Designing a minibinder for a MarR family regulator

The target is a DNA-binding transcriptional regulator of the MarR family, from Eubacteriales.

Target sequence: MADIQDDRKLEETITRELFTSFSNVRKLMGKVHSNRVLHPAEFMMLGAIHHGGGKCGEDKGEDCAPGVSISELCKRAHSTKSATSKMLKGLEEKDYIKRITDTRDRRVVYITLTETGNEIIQDSTKRIHEFMEKTIQKMGEEEARNLIHTLNRLYDAMQEVTKESDESSTL

Starting binder sequence: SEEEIEEEIRSILWEILVRSEEMENDEIIFDSFVILYNWERMSRRQRKRAVRMMLILTPIEEVEDEELRELLRELRRVVRR

Here is the predicted structure of the unmutated complex.
């Protein structure tokens, strides 16, 4: 009886410590992303514009547009046209994007990055990568790889428990 | 369809990201951002795995914001389909 209760308390302590450790890492990562000049959602939108814009120099055969249409951005963000337009207005006011009207069809508006917008997205991307590279350097490559391995084992164990719960809940 | 389920998941994740930023919920900001940022580089299976892990790590009823709780519940319902 005492041994069973002691084992349960130890497992509850390990569980609590695990969740606390995950929480601390997730909070720190959230703060790192939030300490940028861009909110994470703004970073995602600028990234979508950067990667989705027409490249008139590449093959020229298919989609040589001067930028990304608002329709395409709504699809990529899976957001309403209203919410997307509101965010784009904010980015335009910051001089990170500009609007280009199609000369053939004035109903079509393309979005592209300004020079400042390109610099901000490149700087933000560089900071994320540098933060992680320095973190891994401080841990050491061997320790980082051990962490990855252990996290994968944890995931597999959680997945097995999830499968057992699904089978039991059928009953 | 599977494609419609995935689009719905992505749409809900976007709403979660925006709302969590408004609420300054750093954990949920991180989770939703990482999944969305890597979305195109993940297979359908990897996407569901990532969302399920997020839901395991987030005790939904402990989230203070009701709108964020509802979005997380909706995400859970859709991913279980």
């Amino acid at each position: 009886m005492a041994d069973i209760q002691d084992d349960r308390k130890l497992e509850e302590t390990i569980t609590r410590e695990l969740f606390t450790s995950f929480s601390n890492v997730r909070k720190l990562m959230g703060k790192v992303h939030s300490n940028r000049v861009l909110h994470p959602a703004e970073f995602m939108m600028l990234g979508a514009i950067h990667h989705g814009g027409g490249k008139c120099g590449e093959d020229k055969g298919e989609d040589c547009a001067p930028g990304v249409s608002i329709s395409e951005l709504c699809k990529r963000a899976h957001s309403t046209k209203s919410a997307t337009s509101k965010m784009l207005k904010g980015l335009e006011e910051k001089d990170y994007i500009k609007r280009i009207t199609d000369t053939r069809d004035r109903r079509v508006v393309y979005i592209t990055l300004t020079e400042t917008g390109n610099e901000i997205i490149q700087d933000s991307t560089k900071r994320i990568h540098e933060f992680m590279e320095k973190t891994i350097q401080k841990m050491g490559e061997e320790e980082a790889r051990n962490l990855i391995h252990t996290l994968n084992r944890l995931y597999d164990a959680m997945q097995e428990v999830t499968k057992e719960s699904d089978e039991s809940s059928t009953l | 369809s599977e494609e419609e389920i995935e689009e719905e998941i992505r749409s809900i994740l976007w709403e979660i990201l925006v709302r969590s930023e408004e609420m300054e919920n750093d954990e949920i900001i991180f989770d939703s951002f990482v999944i969305l940022y890597n979305w195109e580089r993940m297979s359908r299976r990897q996407r569901k795995r990532a969302v399920r892990m997020m839901l395991i790590l987030t005790p939904i009823e402990e989230v203070e914001d009701e709108e964020l709780r509802e979005l997380l519940r909706e995400l859970r319902r859709v991913v279980r389909r």

All structures and outcomes here are computed predictions, not experimental measurements.

Round 1. Suppose you can afford only variants predicted to bind better. Does a binder with leucine in place of Ile9, tyrosine in place of Asp26, serine in place of Asp31 and glutamate in place of Arg45 qualify?

Result: It doesn't; predicted binding is about flat, and the starting design stays. Tyr26 keeps the aspartate's contacts with the target's Lys27, Gly30 and Lys31 and also reaches Ser34. Ser31 trades a salt bridge to the target's Arg26 for a hydrogen bond, so a gain and a loss may cancel. Positions 9 and 45 make no steady contact.

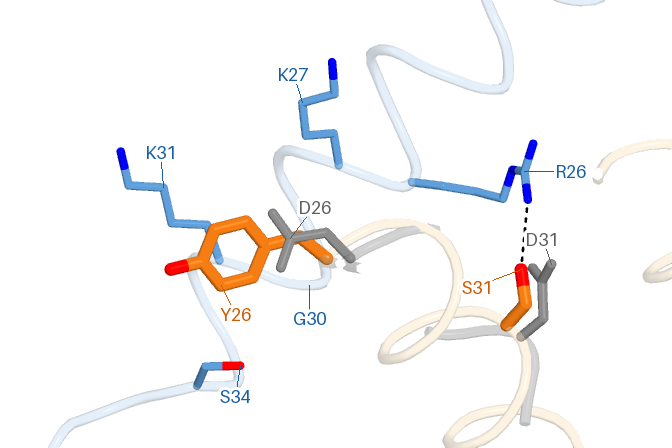
Tyrosine in place of Asp26 and serine in place of Asp31, with old side chains gray, new ones orange and the target's Arg26, Lys27, Gly30, Lys31 and Ser34 blue. These views use one predicted model apiece and draw its polar contacts as dashes; the text goes by what most predictions agree on, which may be fewer bonds.

Round 2. Is predicted binding stronger or weaker with phenylalanine in place of Glu7, glutamate in place of Arg10, serine in place of Val18 and leucine in place of Met53?

Result: Weaker, with no reliable placement on the target, so the edits are dropped. Before, Glu7 lay against the target's His78, Arg10 hydrogen-bonded to His78 and the Arg76 backbone, Val18 grazed Ala41, and Met53 rested on Tyr155 and Met158. Any of the four changes could be responsible.

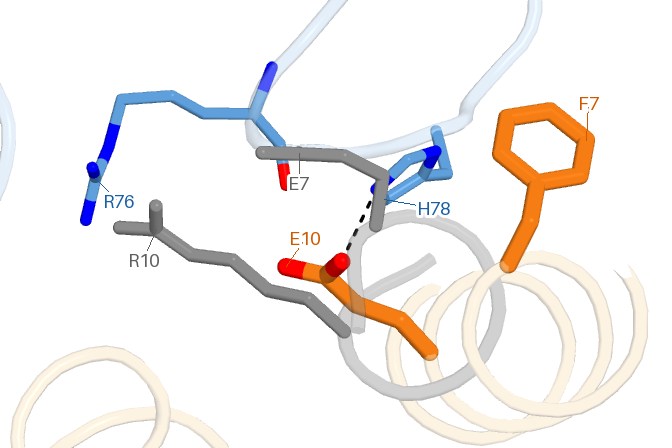
Glutamate in place of Arg10 and phenylalanine in place of Glu7, by the target's Arg76 and His78.

Round 3. How would you rate aspartate in place of Glu7 with phenylalanine in place of Trp14?

Result: Highly beneficial in the prediction, and this becomes the best design so far. In the first helix, Trp14 touched the target's Ala41, Met44, Met45, Ala77 and Ser79; Phe14 sits against Ala41, Met45 and Met87. The smaller, wholly nonpolar ring may fit better among these methionines. Asp7 loses steady contact with the target's His78 here, but neither edit is tested alone.

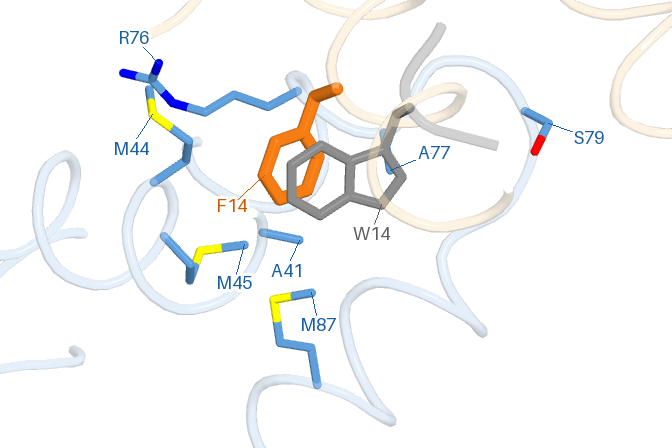
Phenylalanine in place of Trp14, among the target's Ala41, Met44, Met45 and Met87.

Round 4. Does valine in place of Leu17 with tyrosine in place of Asp31 qualify as a predicted improvement?

Result: It doesn't; predicted binding falls sharply, and no trustworthy complex emerges. Leu17 covered the target's Pro40 and Ala41, while Asp31 paired with its Arg26. Valine has less reach and tyrosine lacks the negative charge, so both contacts may suffer. Neither edit is kept.

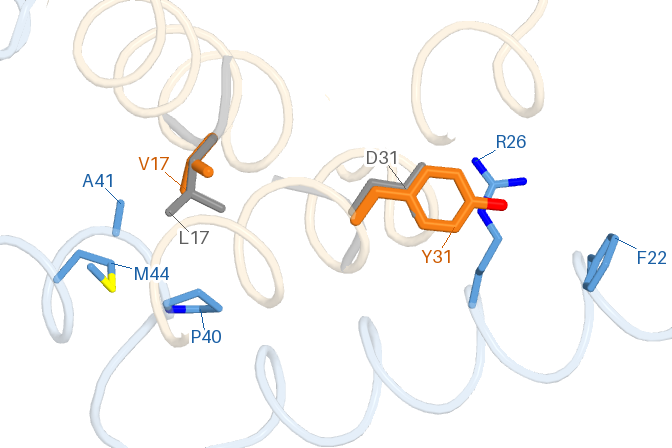
Valine in place of Leu17 and tyrosine in place of Asp31, laid onto the earlier pose by the target's Arg26, Pro40 and Ala41.

Round 5. Which word fits predicted binding with aspartate in place of Glu6 and asparagine in place of Arg52: stronger or weaker?

Result: Stronger, and both edits join the best design so far. Position 6 has no steady target contact before or after, and Asn52, in the third helix, only brushes the target's Tyr155. The contacts do little to explain the gain.

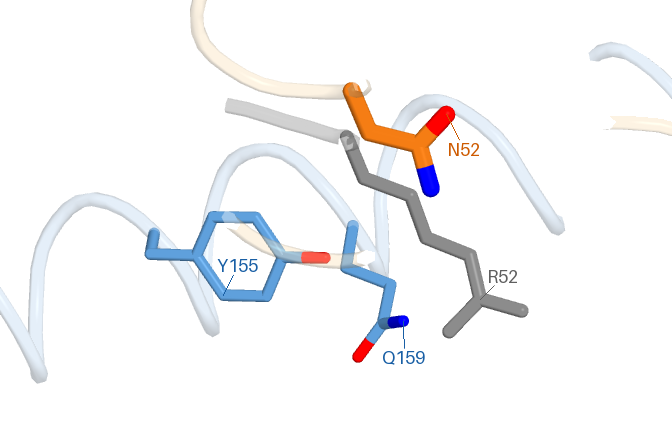
Asparagine in place of Arg52, near the target's Tyr155 and Gln159.

Round 6. How does arginine in place of Glu27 with alanine in place of Ile56 rate?

Result: Most likely harmful to predicted binding, so both are set aside. Glu27, in the second helix, formed a salt bridge with the target's Arg26. Arginine still hydrogen-bonds to the target's Ser23, but gives up that bridge and brings positive charge close to its Lys27. Ala56 also loses the isoleucine's contact with the target's Met158. Either loss could matter.

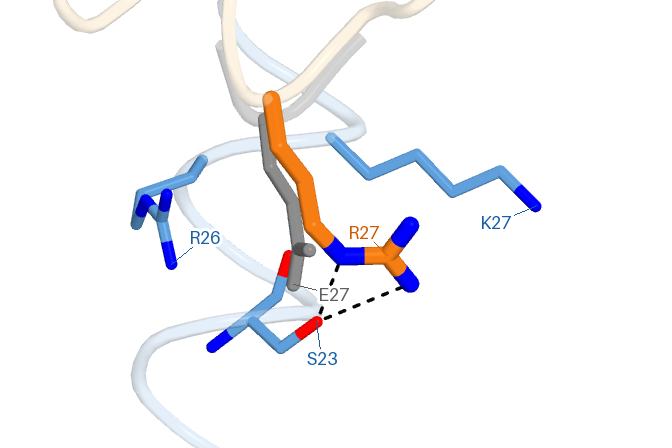
Arginine in place of Glu27, facing the target's Ser23, Arg26 and Lys27.

Round 7. Would a budget reserved for predicted gains cover alanine in place of Leu17, lysine in place of Glu27, isoleucine in place of Phe33 and serine in place of Leu57?

Result: It wouldn't; predicted binding drops steeply, the binder's position is uncertain, and nothing is kept. Phe33 lay among the target's His33, Pro40, Phe43, Met44 and Ile128, Leu17 on Pro40 and Ala41, and Leu57 on Phe19, Phe22 and Arg26. Shrinking all three probably strips away nonpolar packing, while lysine reverses the charge that paired with the target's Arg26.

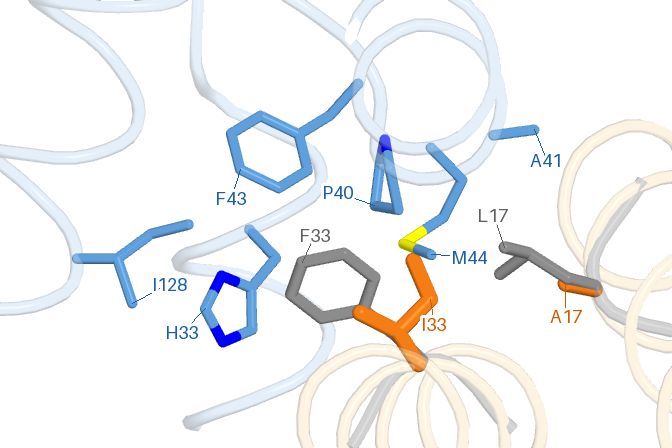
Isoleucine in place of Phe33 and alanine in place of Leu17, laid onto the earlier pose by the target's Pro40, Ala41, Phe43 and Met44.

Round 8. Should isoleucine in place of Leu17 with arginine in place of Asp31 give stronger or weaker predicted binding?

Result: Much weaker, without a dependable bound pose, so the pair is discarded. Arg31 would put a positive charge where aspartate paired with the target's Arg26. Isoleucine matches leucine in size but branches nearer the backbone, which may fit the target's Pro40 and Ala41 less well.

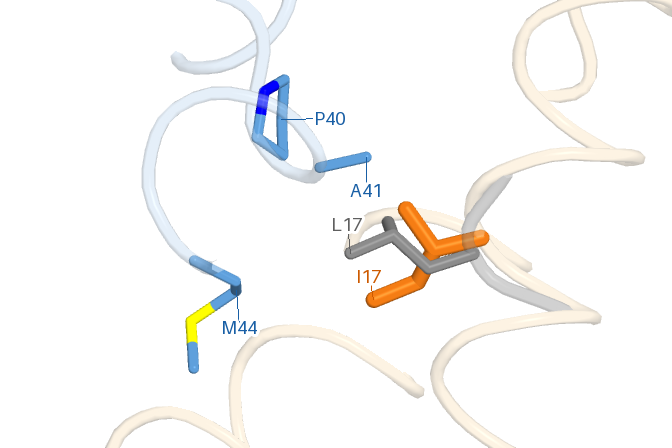
Isoleucine in place of Leu17, laid onto the earlier pose by the target's Pro40, Ala41 and Met44.

Round 9. What rating would you give valine in place of Ile5, tyrosine in place of Asp26, serine in place of Val34 and glutamate in place of Arg45?

Result: Beneficial, by the prediction, and all four enter the best design so far. Only Tyr26 touches the target steadily, extending along its Lys27, Gly30 and Lys31 to Ser34. A flat ring could suit the open surface over that glycine. Yet Tyr26 and Glu45 also appear in the neutral variant of round 1, so no single edit earns the credit.

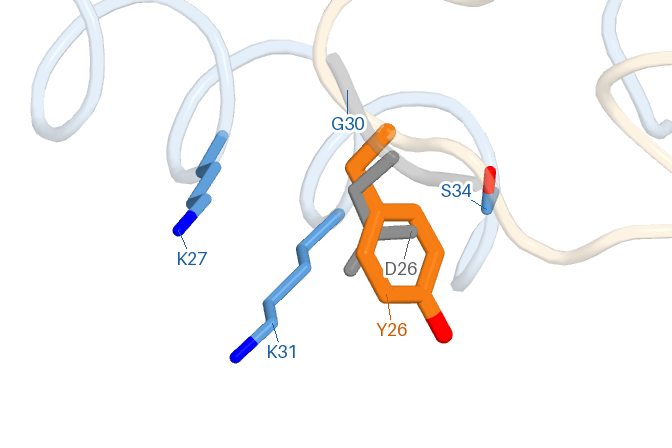
Tyrosine in place of Asp26, along the target's Lys27, Gly30, Lys31 and Ser34.

Round 10. Does methionine in place of Leu17 with lysine in place of Glu22 make the cut as a predicted gain?

Result: It doesn't; predicted binding goes down, and both edits are left behind. Met17 retains the contacts with the target's Pro40 and Ala41 and adds Met44, while position 22 has no steady partner either way. The contacts leave the decline unexplained.

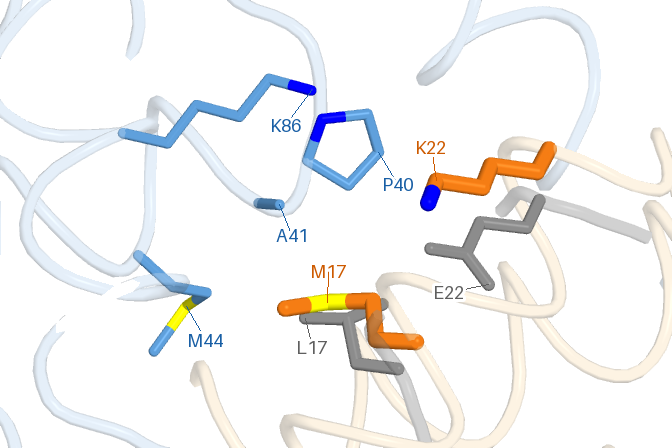
Methionine in place of Leu17 and lysine in place of Glu22, with the target's Pro40, Ala41, Met44 and Lys86.

Round 11. Stronger or weaker: what is predicted for leucine in place of Ile9 with phenylalanine in place of Ile56?

Result: Neither; binding is predicted to be about equal, and the best design so far stands. Phe56 still meets the target's Met158 and now reaches Phe19, while position 9 stays out of steady contact. This nonpolar patch seems to accept a ring without rewarding it.

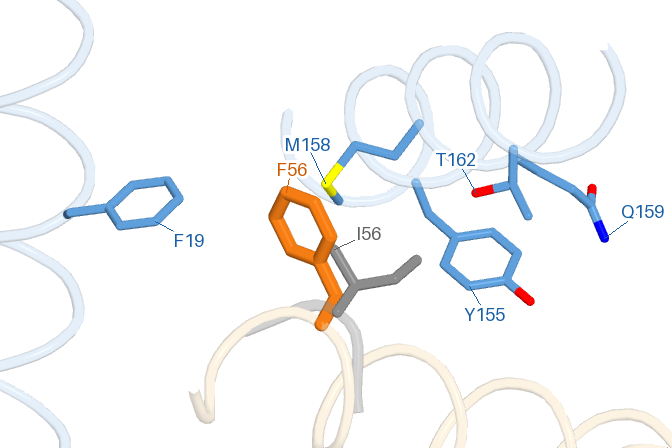
Phenylalanine in place of Ile56, near the target's Phe19 and Met158.

Round 12. How would you judge tryptophan in place of Val18 with valine in place of Glu21?

Result: Very harmful to predicted binding, so neither is adopted. Val18 only skimmed the target's Ala41 and Met87, whereas Trp18 presses on Met45 and Met87. Val21 touches the target's His39 and Pro40 but cannot make glutamate's hydrogen bond to the Ala41 backbone. Elsewhere, the binder's Leu17 gains the target's Met44, while its Tyr26 and Tyr37 lose the target's Ser34 and Ile128, respectively. The added bulk, the missing bond or both may shift the binder.

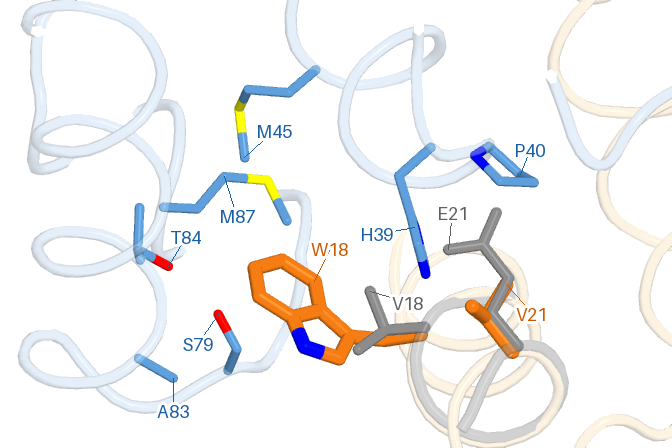
Valine in place of Glu21 and tryptophan in place of Val18, by the target's His39, Pro40, Met45 and Met87.

Round 13. If only predicted improvements get funded, does leucine in place of Glu21 with aspartate in place of Glu27 qualify?

Result: It doesn't; predicted binding falls a long way, with no convincing pose, and the edits are dropped. Leucine cannot supply the side-chain hydrogen bond to the target's Ala41 backbone. Aspartate keeps the charge but is shorter, and may struggle to reach the target's Ser23 and Arg26 together.

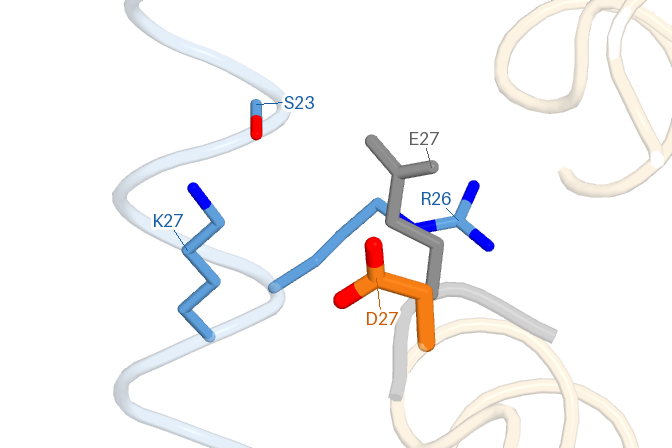
Aspartate in place of Glu27, by the target's Ser23, Arg26 and Lys27.

Round 14. Do tyrosine in place of Asp7 and isoleucine in place of Tyr37 make predicted binding stronger or weaker?

Result: Neither; it is about the same, and the best design so far is unchanged. Asp7 by now rests on the target's His78; Tyr7 instead lies against Lys75 and hydrogen-bonds to its backbone. Ile37 keeps the target's Phe43 but loses Ile128 and a hydrogen bond to His129. The changes may offset each other.

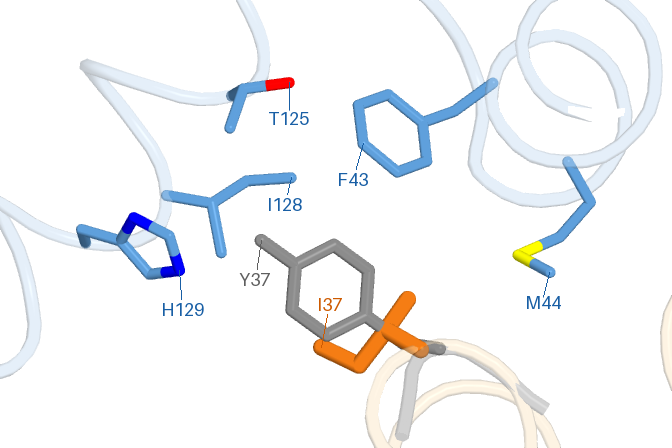
Isoleucine in place of Tyr37, near the target's Phe43, Ile128 and His129.

Round 15. How do tyrosine in place of Met53 and glutamine in place of Leu57 rate together?

Result: Most likely harmful, as modelled, and they are not retained. Tyr53 leans on the target's Tyr155 as methionine did. Gln57 gains a hydrogen bond to the target's Arg26 but leaves Phe22, suggesting that a polar bond may not repay the lost nonpolar contact.

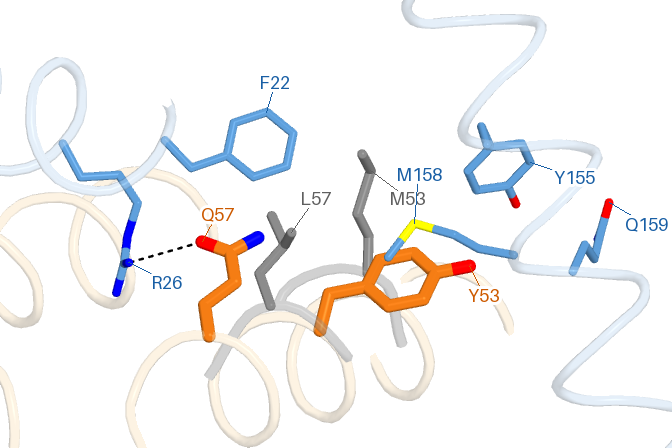
Glutamine in place of Leu57 and tyrosine in place of Met53, by the target's Phe22, Arg26 and Tyr155.

Round 16. Does proline in place of Glu15 with histidine in place of Leu57 earn a share of a budget for predicted gains?

Result: It doesn't; predicted binding declines greatly, and neither edit stays. His57 still touches the target's Phe22 and Arg26, though it is more polar than leucine, and the binder's neighbouring Thr58 loses its hydrogen bond to that arginine. Position 15 has no steady contact, but proline could disrupt the first helix right beside Phe14.

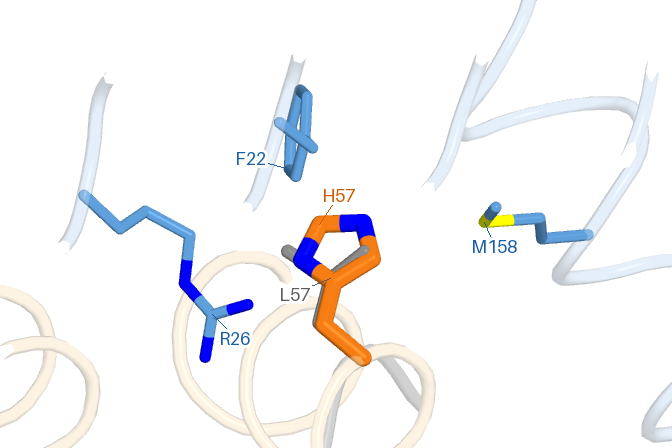
Histidine in place of Leu57, by the target's Phe22, Arg26 and Met158.

Round 17. Is stronger or weaker the word for predicted binding with phenylalanine in place of Leu17, glutamine in place of Glu21, asparagine in place of Glu27 and isoleucine in place of Met53?

Result: Far weaker, with no settled placement, so the edits are dropped. Asn27 cannot form a salt bridge with the target's Arg26. The other edits alter side chains that met the target's Pro40, Ala41 and Tyr155, so the cause cannot be singled out.

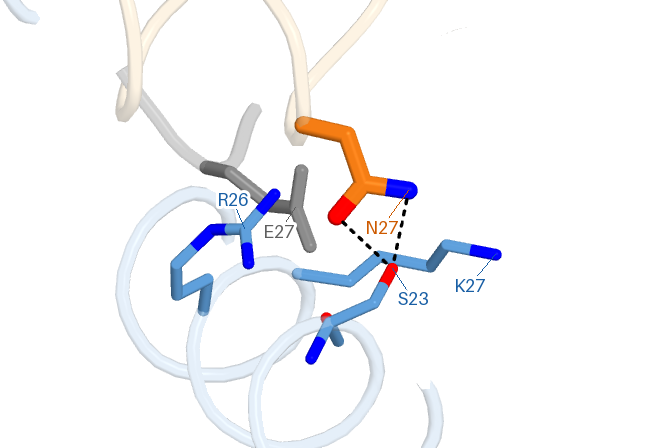
Asparagine in place of Glu27, by the target's Ser23, Arg26 and Lys27.

The best design overall comes from round 9 and carries the edits of rounds 3, 5 and 9. Its interface is modelled with confidence, and it is predicted to bind far better than the starting design.

Final binder sequence: SEEEVDDEIRSILFEILVRSEEMENYEIIFDSFSILYNWERMSREQRKRAVNMMLILTPIEEVEDEELRELLRELRRVVRR

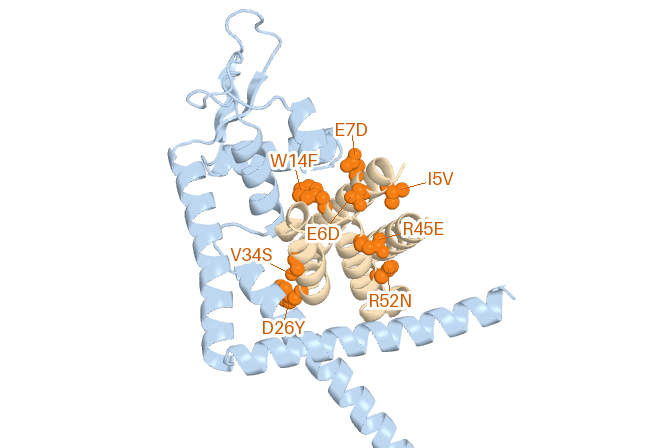
The whole final complex, with the target pale blue, the binder pale orange and side chains that differ from the start as orange spheres.

Since edits always come in groups, the lessons for individual positions are inferences. The predictions favor a nonpolar centre: the binder's Phe14 among the target's Ala41, Met44, Met45 and Met87, its Leu17 on Pro40 and Ala41, and its Phe33 against Pro40, Phe43 and Met44. Around the target's Arg26, they favor the binder's acidic Glu27 and Asp31, a hydrogen bond from Thr58, and packing from Phe30 and Leu57. They also favor keeping the binder's Glu21 bonded to the target's Ala41 backbone. The best design has tyrosine at binder position 26, while positions 7, 37 and 56 appear more forgiving.

The predictions argue against positive charge at binder positions 27 and 31, polar replacements for Leu57, nonpolar ones for Glu21, and proline within the first helix. Every variant that replaces Leu17 or Glu27 fares worse, even with a similar side chain, so the predictions favor leaving both as they are.